Researcher: The target is the CS1 type fimbrial major subunit from Pseudomonas, whose relatives are building blocks of the hair-like fibres on bacterial surfaces.
Target sequence: MKLKFLALPLALLAAGQVMAADNVISKQIQVTAYIPTSEFSIIDEGGWMNQTQPMGILNGNLQKVSNRVIAKSTTGAISARLENAAVLTSRNNSIPLTITANGVDLTTSTQEIVPAGDAASPYYMNMDIAAATGPYQPGDYMGFVDVTFETALAP
Starting binder, 84 residues: SLHLSFFILAFTGESDFDPDDPADQKRAVQMARGLARAGNVDPKYAREYRRLLREIAATTDPAEKRRIYERMRELIRAERRDAQ

The predicted pose of the binder on its target:
């Protein structure tokens, strides 16, 4: 931890595939010289996707978490899928999760979440994390959710 | 395609973590990794998570490893209390 500025790159690495700050600056300079024909982006509002998502409990039930995403594609609709079933686990106990994007419950099969007409402009949508109802076995539960977003390739 | 990941924690009551159980040791490491990479973790906790992960990787003595796993549990609980 020698320099304050080194911590910023670590935060950007935690934001992973959604970040484009350094790439945007570099691409903006190069885009002035070269005009790309397509744009596909998923931006988590406020950087929440690489943050821990604690689920609170109320009356014995885990509470839904809702976060915003800004999605855009100039080449077609946006679709999404889970890479694996979403679940919280603690030892041999599990709590199924439902991950919802733009009102669409995600599965391991690709599903359209934003129609092409809407996706052509920056589209604000919610991503929700909901848990199966209780009661639950006591424990420290954790889960990783991996989402893949896709769009059509430019013709 | 774009791949995005996020880490979810839920605490439904008394902790069931056993620092002597290999499966719980693995869960503690996975939890510490998720918390260390999360952007909303106080930097002092994120540094401690990364330090403990390095110590686990460098330690071969089972008794010393057990103490590091116990420290990870205590750190996760302390951060959770400070956040809420």
């Amino acid at each position: 931890m020698k320099l304050k500025f080194l911590a910023l790159p670590l935060a950007l690495l935690a934001a992973g595939q959604v970040m484009a700050a350094d790439n945007v600056i570099s691409k903006q300079i190069q885009v002035t010289a070269y005009i790309p024909t397509s744009e596909f982006s998923i931006i988590d509002e406020g950087g929440w996707m690489n943050q821990t998502q604690p689920m609170g409990i109320l009356n014995g039930n885990l509470q839904k978490v809702s976060n915003r995403v800004i999605a855009k594609s100039t080449t077609g609709a946006i679709s999404a899928r889970l890479e694996n079933a979403a679940v919280l686990t603690s030892r041999n106990n599990s709590i199924p999760l439902t991950i919802t994007a733009n009102g669409v419950d995600l599965t391991t099969s690709t599903q359209e979440i934003v129609p092409a007409g809407d996706a052509a402009s920056p589209y604000y949508m919610n991503m929700d994390i909901a848990a199966a109802t209780g009661p639950y076995q006591p424990g420290d539960y954790m889960g990783f959710v991996d989402v893949t977003f896709e769009t059509a390739l430019a013709p | 395609s774009l791949h995005l990941s996020f880490f979810i924690l839920a605490f439904t009551g008394e902790s069931d973590f056993d620092p002597d159980d290999p499966a719980d040791q693995k869960r503690a490491v996975q939890m510490a990794r998720g918390l260390a990479r999360a952007g909303n973790v106080d930097p002092k906790y994120a540094r401690e998570y990364r330090r403990l992960l390095r110590e686990i990787a460098a330690t071969t003595d089972p008794a010393e490893k057990r103490r590091i796993y116990e420290r990870m549990r205590e750190l996760i609980r302390a951060e959770r209390r400070d956040a809420q």

Researcher: Where does the starting binder sit?

Modeller: Its first strand, residues 2 to 12, lies along the target strand that runs from Gly139 to Phe149, pairing backbone to backbone. Binder residues at even positions near the start of that strand face oily target residues such as Ile42, Trp48, Met49 and Val145. Phe7 and Leu9 face Thr52 and Met142 instead, and their backbones pair with the target's Gln53. Helix 1 of the binder passes over Met142 and reaches the target's Arg91, where the binder's Asp24 forms a salt bridge. The structures and the outcomes are all computed: any effect on binding described here is a model's prediction, not a bench result.

Researcher: Take F11S first. The binder's Phe11, near the end of the strand, packs against the target's Asp140. What does serine do there?

Modeller: This mutant is predicted to bind better than the starting design, so it becomes the parent. Ser11 hydrogen-bonds to Asp140. A likely reason is polarity: a small hydroxyl suits an acidic neighbour better than an oily ring does.

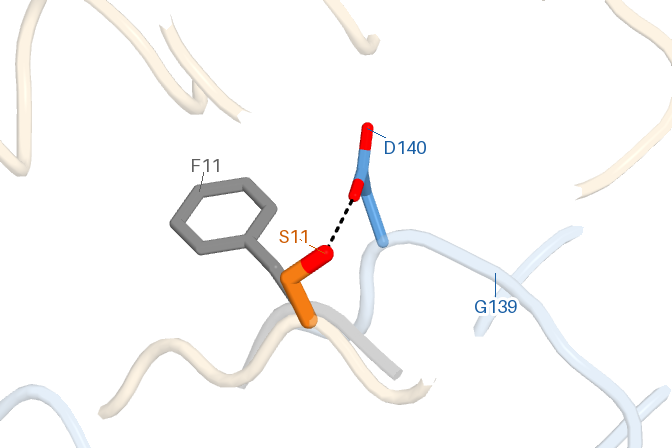
F11S on the binder, with the old side chain in gray, the new one in orange and the target's Gly139 and Asp140 in blue. In every panel, a dashed line is a polar contact in that particular model; only those that persist from model to model count as bonds in the text.

Researcher: The next mutant carries four replacements: L4F, F6I, Q30E and R73K. Leu4 packs on the target's Ile42, Met49 and Phe149. Phe6 covers Trp48, Met49, Met127, Ile129 and Val145. Gln30, on helix 1, rests on Met142, and Arg73, on helix 3, has no steady contact.

Modeller: Together they are expected to give a stronger binder, and all four are carried forward. Phe4 keeps every contact of Leu4, while Ile6 holds only Trp48 and Met49. Glu30 now just grazes Met142, but Lys73 forms a salt bridge with the target's Asp140. The binder's Arg27 and Tyr69 also reach Asp140, by a salt bridge and a hydrogen bond. The added polar contacts around that acid may be what helps, though no single replacement can be credited.

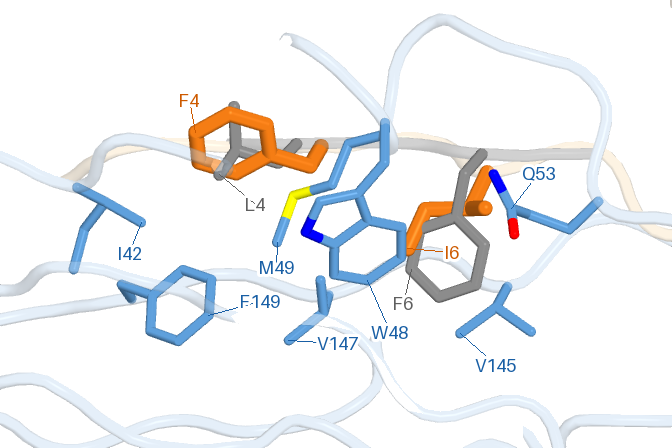
L4F and F6I on the binder, beside the target's Ile42, Trp48, Met49, Val145 and Phe149.

Researcher: Now F7G, L9F and T12D on that parent. Phe7 packs on the target's Thr52, Met142 and Phe144, and Leu9 on Thr52 and Met142. Thr12 touches Leu62, Tyr136 and Tyr141, and its side chain hydrogen-bonds to the backbone of Gln137 and Gly139.

Modeller: The prediction is a far weaker binder, so the parent stays. Gly7 keeps only its backbone pairing with Gln53. Phe9 packs on Asp140 rather than on Thr52 and Met142, and Asp12 merely brushes Ile57, Pro138 and Gly139. Glycine has no side chain with which to cover the oily residues, which may be part of the loss, but the three changes can't be separated.

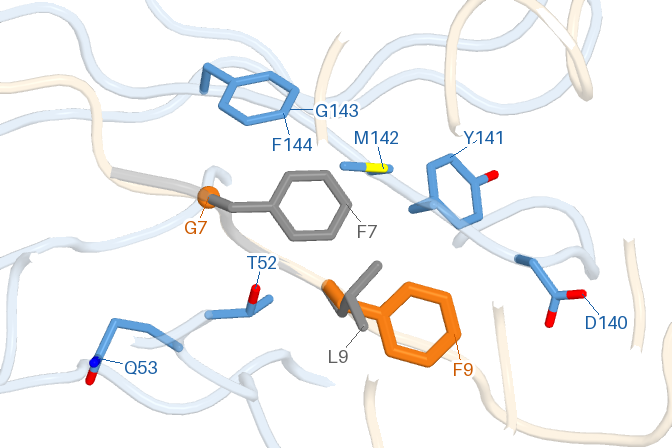
F7G and L9F on the binder, near the target's Thr52, Gln53, Asp140, Met142 and Phe144.

Researcher: What of F4A, A10E and R80K? Phe4 has the oily contacts described earlier, Ala10 packs on the target's Leu62, and Arg80, on helix 3, packs on Pro54.

Modeller: This one is predicted to bind far worse. Ala4 retains its backbone pairing with Val147 but no side-chain packing. Glu10 lies against Met55 and Leu62, its side chain hydrogen-bonding to the backbone of Met55, while Lys80 only skims Asp140. Nearby, Leu9 loses Thr52 and its backbone bond to Met55. Alanine is probably too small to cover Ile42, Met49 and Phe149, though the other two replacements may contribute.

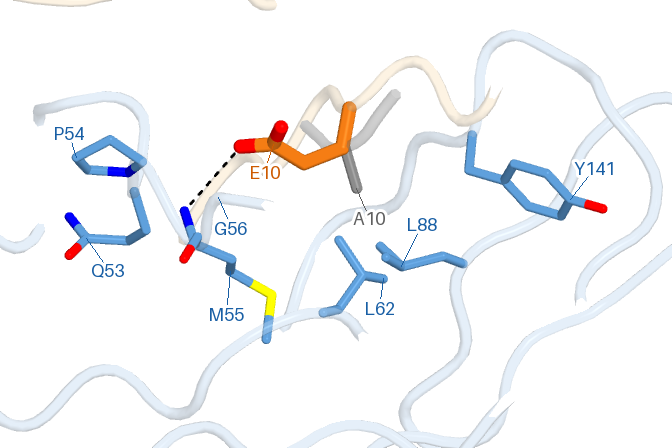
A10E on the binder, near the target's Pro54, Met55, Leu62 and Tyr141.

Researcher: R37M is a single replacement. Arg37, late in helix 1, packs on the target's Phe144.

Modeller: A much weaker binder is expected. Met37 has no steady contact with the target, and the binder's Arg27 and Tyr69 both lose their bonds to Asp140. Asn40 picks up contacts with Gln51 and Thr52, evidently without making up for it. Methionine can't supply arginine's charge or hydrogen bonds, which may matter on this polar edge of the site.

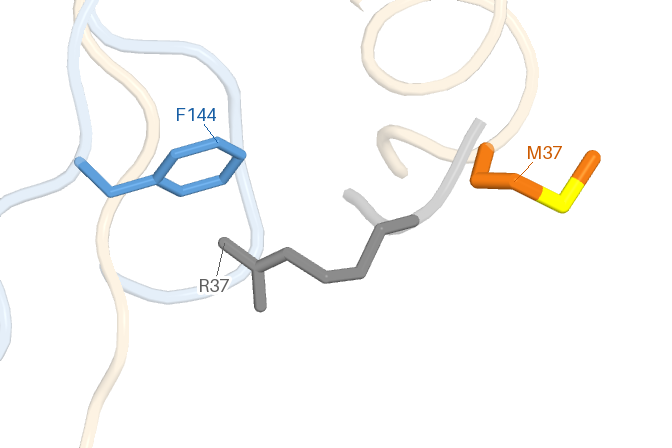
R37M on the binder, beside the target's Phe144.

Researcher: And F7V alone? It trims the aromatic ring to a smaller, still oily side chain facing Thr52, Met142 and Phe144.

Modeller: On this parent, it is predicted to bind far worse. Val7 still packs on Met142 and Phe144 and keeps its backbone pairing, but loses Thr52. Arg27 lets go of both Asp140 and Met142. The smaller side chain probably leaves a gap that the surrounding residues, as they stand, don't fill.

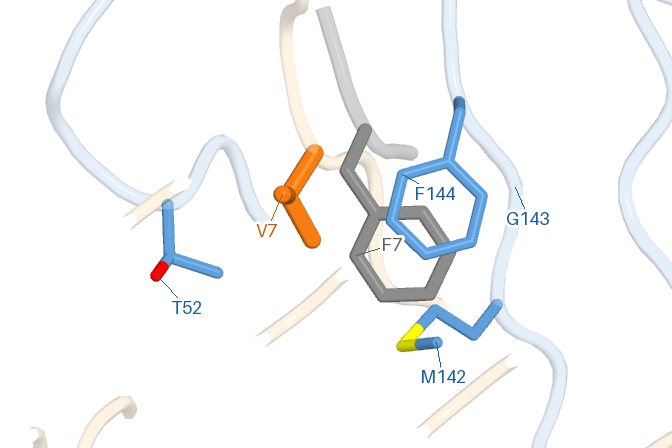
F7V, with the old binder laid onto the new pose, near the target's Thr52, Met142, Gly143 and Phe144.

Researcher: Next, H3Y, F17V and R27K. His3 packs on the target's Asp146 and hydrogen-bonds to Thr148. Phe17, in a loop, grazes Arg91. Arg27 packs on Met142 and pairs with Asp140, yet sits close to Arg91, which has the same charge.

Modeller: The mutant is expected to be a far weaker binder. Tyr3 reaches Glu83 and Asp146 and bonds to Asp146 in place of Thr148. Val17 touches nothing steadily. Lys27 packs on Asp140 and Met142 without a lasting salt bridge, and the binder's Tyr69 loses its bond to Asp140. Weaker hold on that acid is a plausible cause, but the replacements came together and the contacts don't rank them.

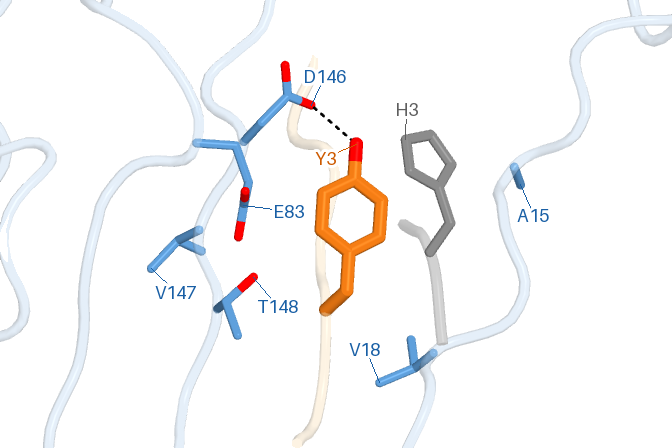
H3Y, with the old binder laid onto the new pose, near the target's Glu83, Asp146, Val147 and Thr148.

Researcher: D24I changes the helix 1 residue that forms the salt bridge with the target's Arg91.

Modeller: It is predicted to bind far worse. Ile24 has no steady contact, and the binder's Arg27 also loses its contacts with Asp140 and Met142. The likely reason is charge: isoleucine can't pair with an arginine, and here nothing else was altered.

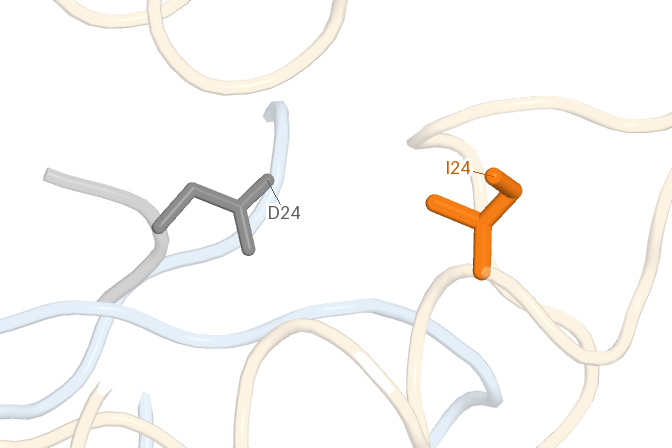
D24I, with the old binder laid onto the new pose; no target residue is close enough to be drawn.

Researcher: Consider D16G, R27K and R80N. Asp16, in the loop before helix 1, hydrogen-bonds through its backbone to the target's Arg91. Arg27 and Arg80 have the contacts already described.

Modeller: This is predicted to be a weaker binder, though the drop isn't among the largest. Gly16 keeps the backbone bond. Lys27 holds on to Met142 but not Asp140, and Asn80 hydrogen-bonds to the backbone of Thr52 instead of packing on Pro54. Tyr69 also loses Asp140. Removing the acid near Arg91 may cost some favourable charge, but the shares of the three can't be told apart.

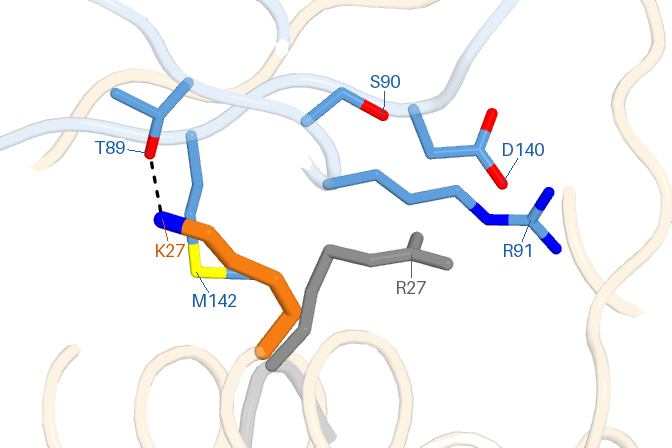
R27K on the binder, near the target's Ser90, Arg91, Asp140 and Met142.

Researcher: S1R, L2F, D16Y and L35I come as a set. Ser1 skims the far end of the target strand around Thr148 and Glu150. Leu2 packs on Phe40, Ser41 and Ile42, and Leu35, on helix 1, packs on Thr52.

Modeller: A far weaker binder is the prediction. Arg1 packs on Thr148 and Glu150 but comes near the target's Arg81. Phe2 has the same contacts as Leu2. Tyr16 packs on Arg91 while losing the backbone bond, and Ile35 hardly meets Thr52. Like charges at Arg1 and Arg81 would be expected to repel, which is one possible factor among four changes.

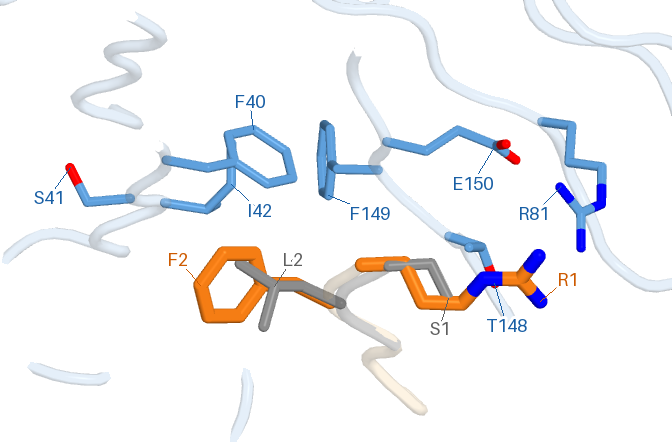
S1R and L2F on the binder, near the target's Phe40, Ile42, Arg81, Thr148 and Glu150.

Researcher: M31A, then. Met31 faces the target's Met142 from helix 1.

Modeller: That single replacement is expected to weaken binding greatly. Ala31 still packs on Met142, but Phe7 loses Thr52 and Arg27 loses its salt bridge with Asp140. Some new contacts appear, including Asn40 on Gln51. The smaller side chain probably covers less of Met142, although the size of the drop is more than the contacts alone would suggest.

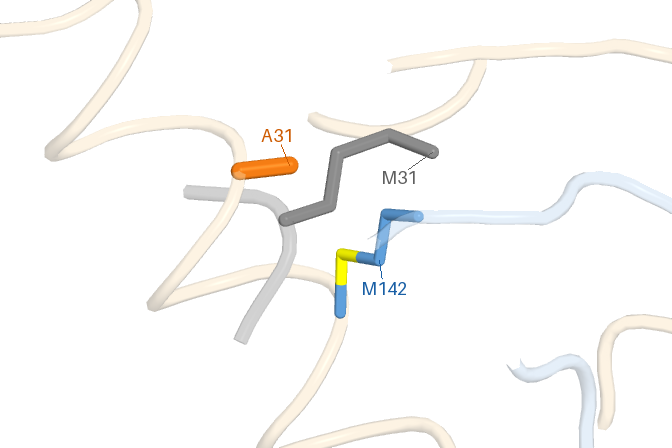
M31A on the binder, beside the target's Met142.

Researcher: L2F returns here with S5H, A38V and G39S. Ser5 hydrogen-bonds to the target's Asp146. Ala38 just meets Asn50, and Gly39 pairs with Asn50 through its backbone.

Modeller: The set is predicted to bind worse than the parent. Phe2 again matches Leu2's contacts. His5 keeps the bond to Asp146 and adds packing on Phe144, Val38 packs on Thr52, and Ser39 bonds to Gln51 instead of Asn50. Meanwhile Arg27 and Tyr69 lose Asp140, and Arg37 loses Phe144. Gains and losses are mixed, so the contacts don't identify a cause.

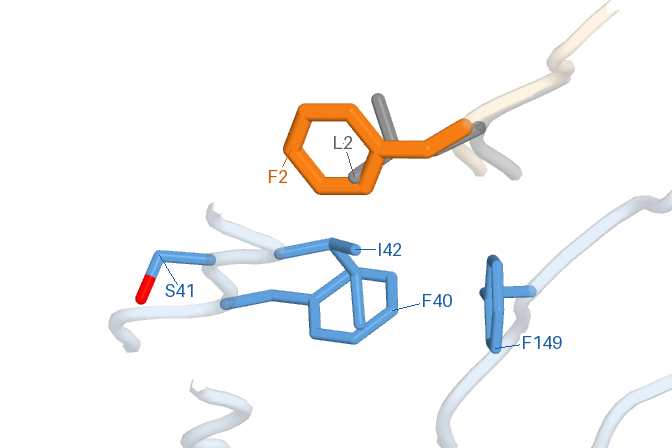
L2F on the binder, near the target's Phe40, Ser41, Ile42 and Phe149.

Researcher: F4R, F7G, L9F and K73I: a charge at position 4, the glycine and phenylalanine seen before at 7 and 9, and isoleucine for the lysine that pairs with Asp140.

Modeller: This mutant is predicted to bind far worse. Arg4's side chain hydrogen-bonds to the backbone of Ile42 and lies on Met49 and Phe149. Gly7 has only backbone pairing, Phe9 packs on Asp140 and Met142, and Ile73 touches nothing steadily. A charged group among oily residues is a poor match in general, but here it can't be isolated from the rest.

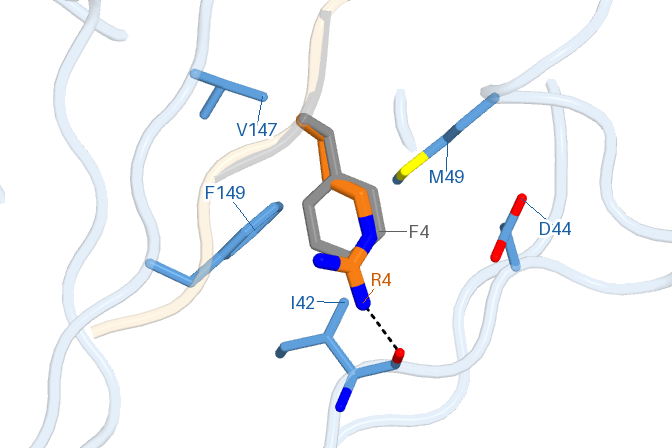
F4R on the binder, near the target's Ile42, Met49, Val147 and Phe149.

Researcher: R80L tests helix 3 alone, where Arg80 packs on the target's Pro54.

Modeller: It is expected to be a weaker binder, by a plain rather than a large margin. Leu80 only brushes Pro54, and Leu35 loses Thr52, while Thr12 gains Ile57. Leucine is smaller than arginine and uncharged, which may explain the thinner contact.

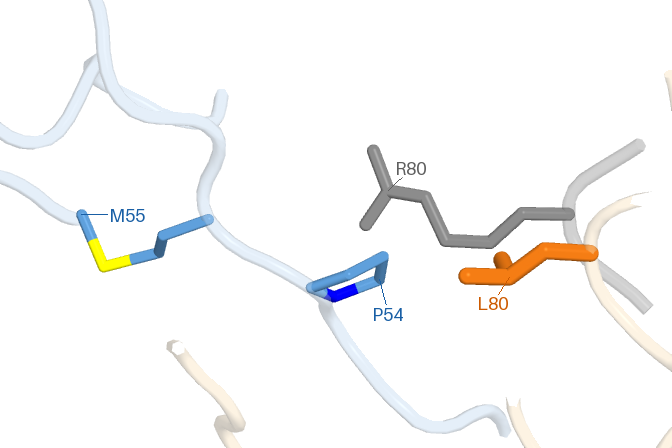
R80L on the binder, near the target's Pro54 and Met55.

Researcher: R27V removes the charge at 27 altogether. That means giving up the salt bridge with Asp140, but also the like charge beside Arg91.

Modeller: The result is a predicted stronger binder, and R27V joins the parent. Val27 packs on Arg91, and the binder's Met31 now reaches Asp140 as well as Met142, though Leu35 loses Thr52. Relief from the repulsion at Arg91 is the likely gain, one that lysine, still positive, wouldn't offer.

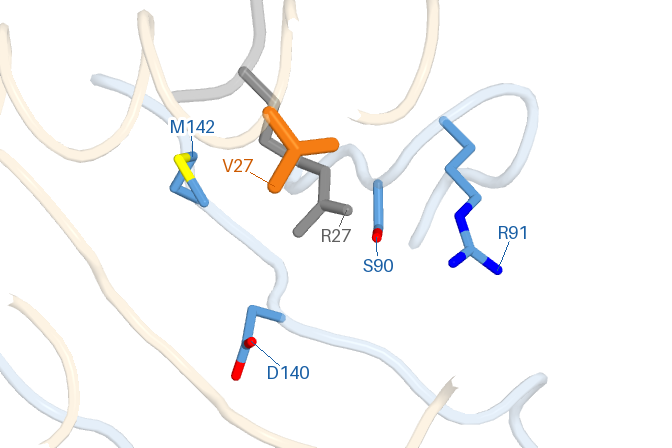
R27V on the binder, near the target's Ser90, Arg91, Asp140 and Met142.

Researcher: On this new parent come E30W, M31H, Y69L and R80E. Glu30 skims Met142, Met31 packs on Asp140 and Met142, Tyr69 hydrogen-bonds to Asp140, and Arg80 rests on Pro54.

Modeller: A far weaker binder is predicted. The whole pose shifts: His31 still packs on Met142, but Trp30, Leu69 and Glu80 have no steady contact, and the binder's Asp24 loses its salt bridge with Arg91. Leucine can't replace tyrosine's hydrogen bond, which may contribute, but the shift blurs the role of each change.

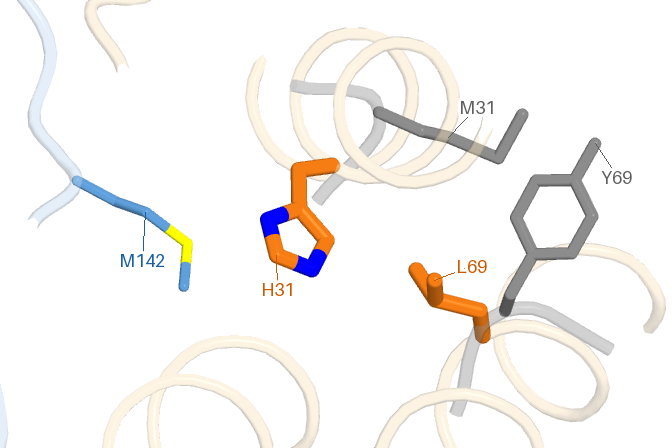
M31H and Y69L, with the old binder laid onto the new pose, beside the target's Met142.

Researcher: S1T, I8E, E30P and N40Q next. Ile8 sits mid-strand against the target's Gln53, Met55, Leu88, Ile129 and Val145, and Asn40 packs on Asn50.

Modeller: It is predicted to bind far worse, and the model doesn't settle on a trustworthy placement, so there are no new contacts to compare. An acid at position 8 would face a largely oily pocket, a likely problem. Still, proline inside helix 1 could also do harm, and the set doesn't separate them.

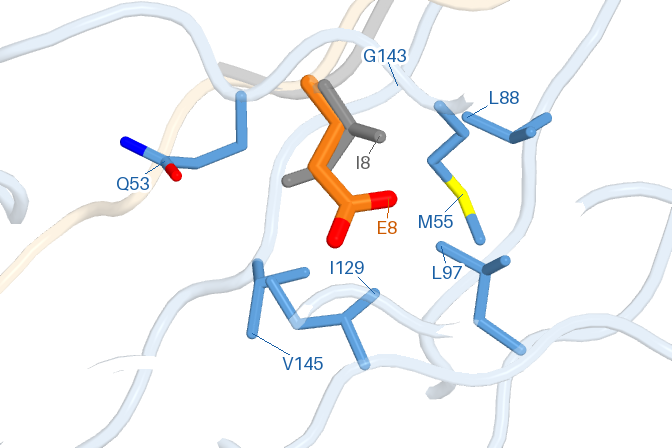
I8E on the binder, near the target's Met55, Leu88, Leu97, Ile129 and Val145.

Researcher: F7V comes back, now with L9V and T12L, on the parent that has Val27. Phe7 and Leu9 still face Thr52 and Met142, and Thr12 still bonds to the backbone of Gln137 and Gly139.

Modeller: This mutant is expected to be a stronger binder, and its three replacements enter the parent. Val7 keeps Thr52, Met142 and Phe144. Val9 adds Pro54 to Leu9's contacts. Leu12 gives up the side-chain hydrogen bonds but packs on Tyr136 and Tyr141. Lys26 and Val27 of the binder both gain Met142. The smaller valines may let helix 1 settle closer, but F7V alone did badly on the earlier parent, so the benefit seems to depend on its company.

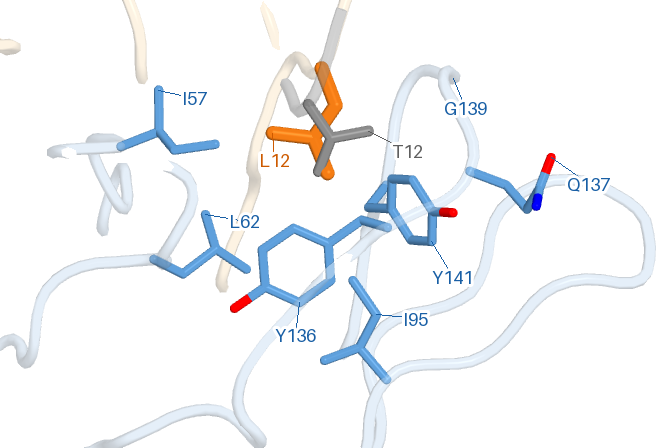
T12L on the binder, near the target's Ile57, Leu62, Tyr136, Gly139 and Tyr141.

Researcher: Then L12E, D18G, K26E and A38R. Leu12 packs on the two tyrosines, Asp18 grazes Arg91, Lys26 lies on Met142 and Phe144, and Ala38 packs on Pro54.

Modeller: The prediction is a far weaker binder, and the parent is unchanged. Glu12 keeps its backbone pairing and touches Ile57, Tyr136 and Pro138, but loses Tyr141. Gly18, Glu26 and Arg38 have no steady contact. Losing Lys26's cover over Met142 and Phe144 probably hurts, though its share is unknown.

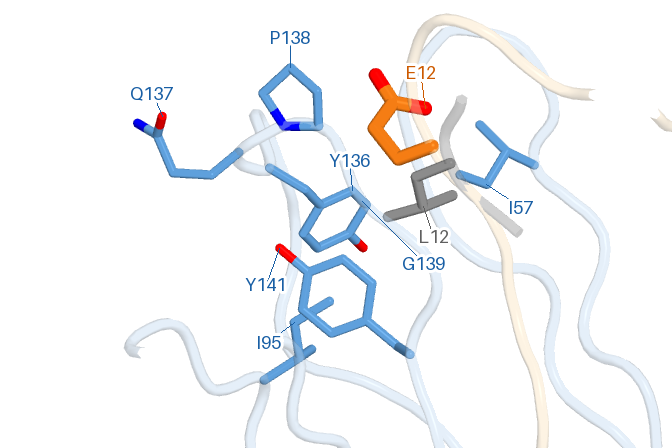
L12E on the binder, near the target's Ile57, Tyr136, Pro138, Gly139 and Tyr141.

Researcher: Which design is the overall best, then?

Modeller: The one with L4F, F6I, F7V, L9V, F11S, T12L, R27V, Q30E and R73K, predicted to bind far better than the starting design.
Final binder: SLHFSIVIVASLGESDFDPDDPADQKVAVEMARGLARAGNVDPKYAREYRRLLREIAATTDPAEKRRIYERMKELIRAERRDAQ

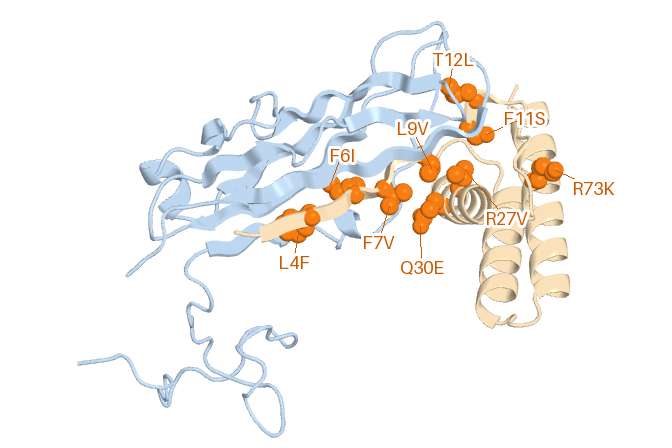
The whole final complex, with the target in pale blue, the binder in pale orange and the side chains that differ from the start as orange spheres.

Researcher: So what does this target want from a binder?

Modeller: The predictions favor a strand paired along Gly139 to Phe149, with oily side chains at binder positions 2, 4, 6 and 8 over Ile42, Trp48, Met49 and Val145. Phenylalanine serves well at 4; the sets that put alanine or arginine there fared far worse, as did the one with glutamate at 8. Phenylalanine at 2 brought no new contacts and appeared only in weaker sets.

Researcher: And the other face of the strand?

Modeller: Positions 7 and 9 favor compact oily residues, but only in the right setting: valine at 7 was poor alone and good alongside Val9, Leu12 and Val27. Glycine at 7 appeared only in much weaker sets. Serine at 11 suits Asp140, and position 12 seems to accept threonine or leucine better than an acid.

Researcher: What should helix 1 offer?

Modeller: An acid at 24 for Arg91, with the strongest support because D24I stood alone. Asp16 also pairs with Arg91 in the final model. Position 27 favors valine over a positive charge, Met31 should stay large and oily over Met142, and Arg37 is worth keeping for the polar edge at Gln51 and Thr52. On helix 3, Arg80 is better left alone than cut to leucine. Above all, avoid positive charge close to Arg91 and acids facing the oily groove, and judge a replacement along with its neighbours.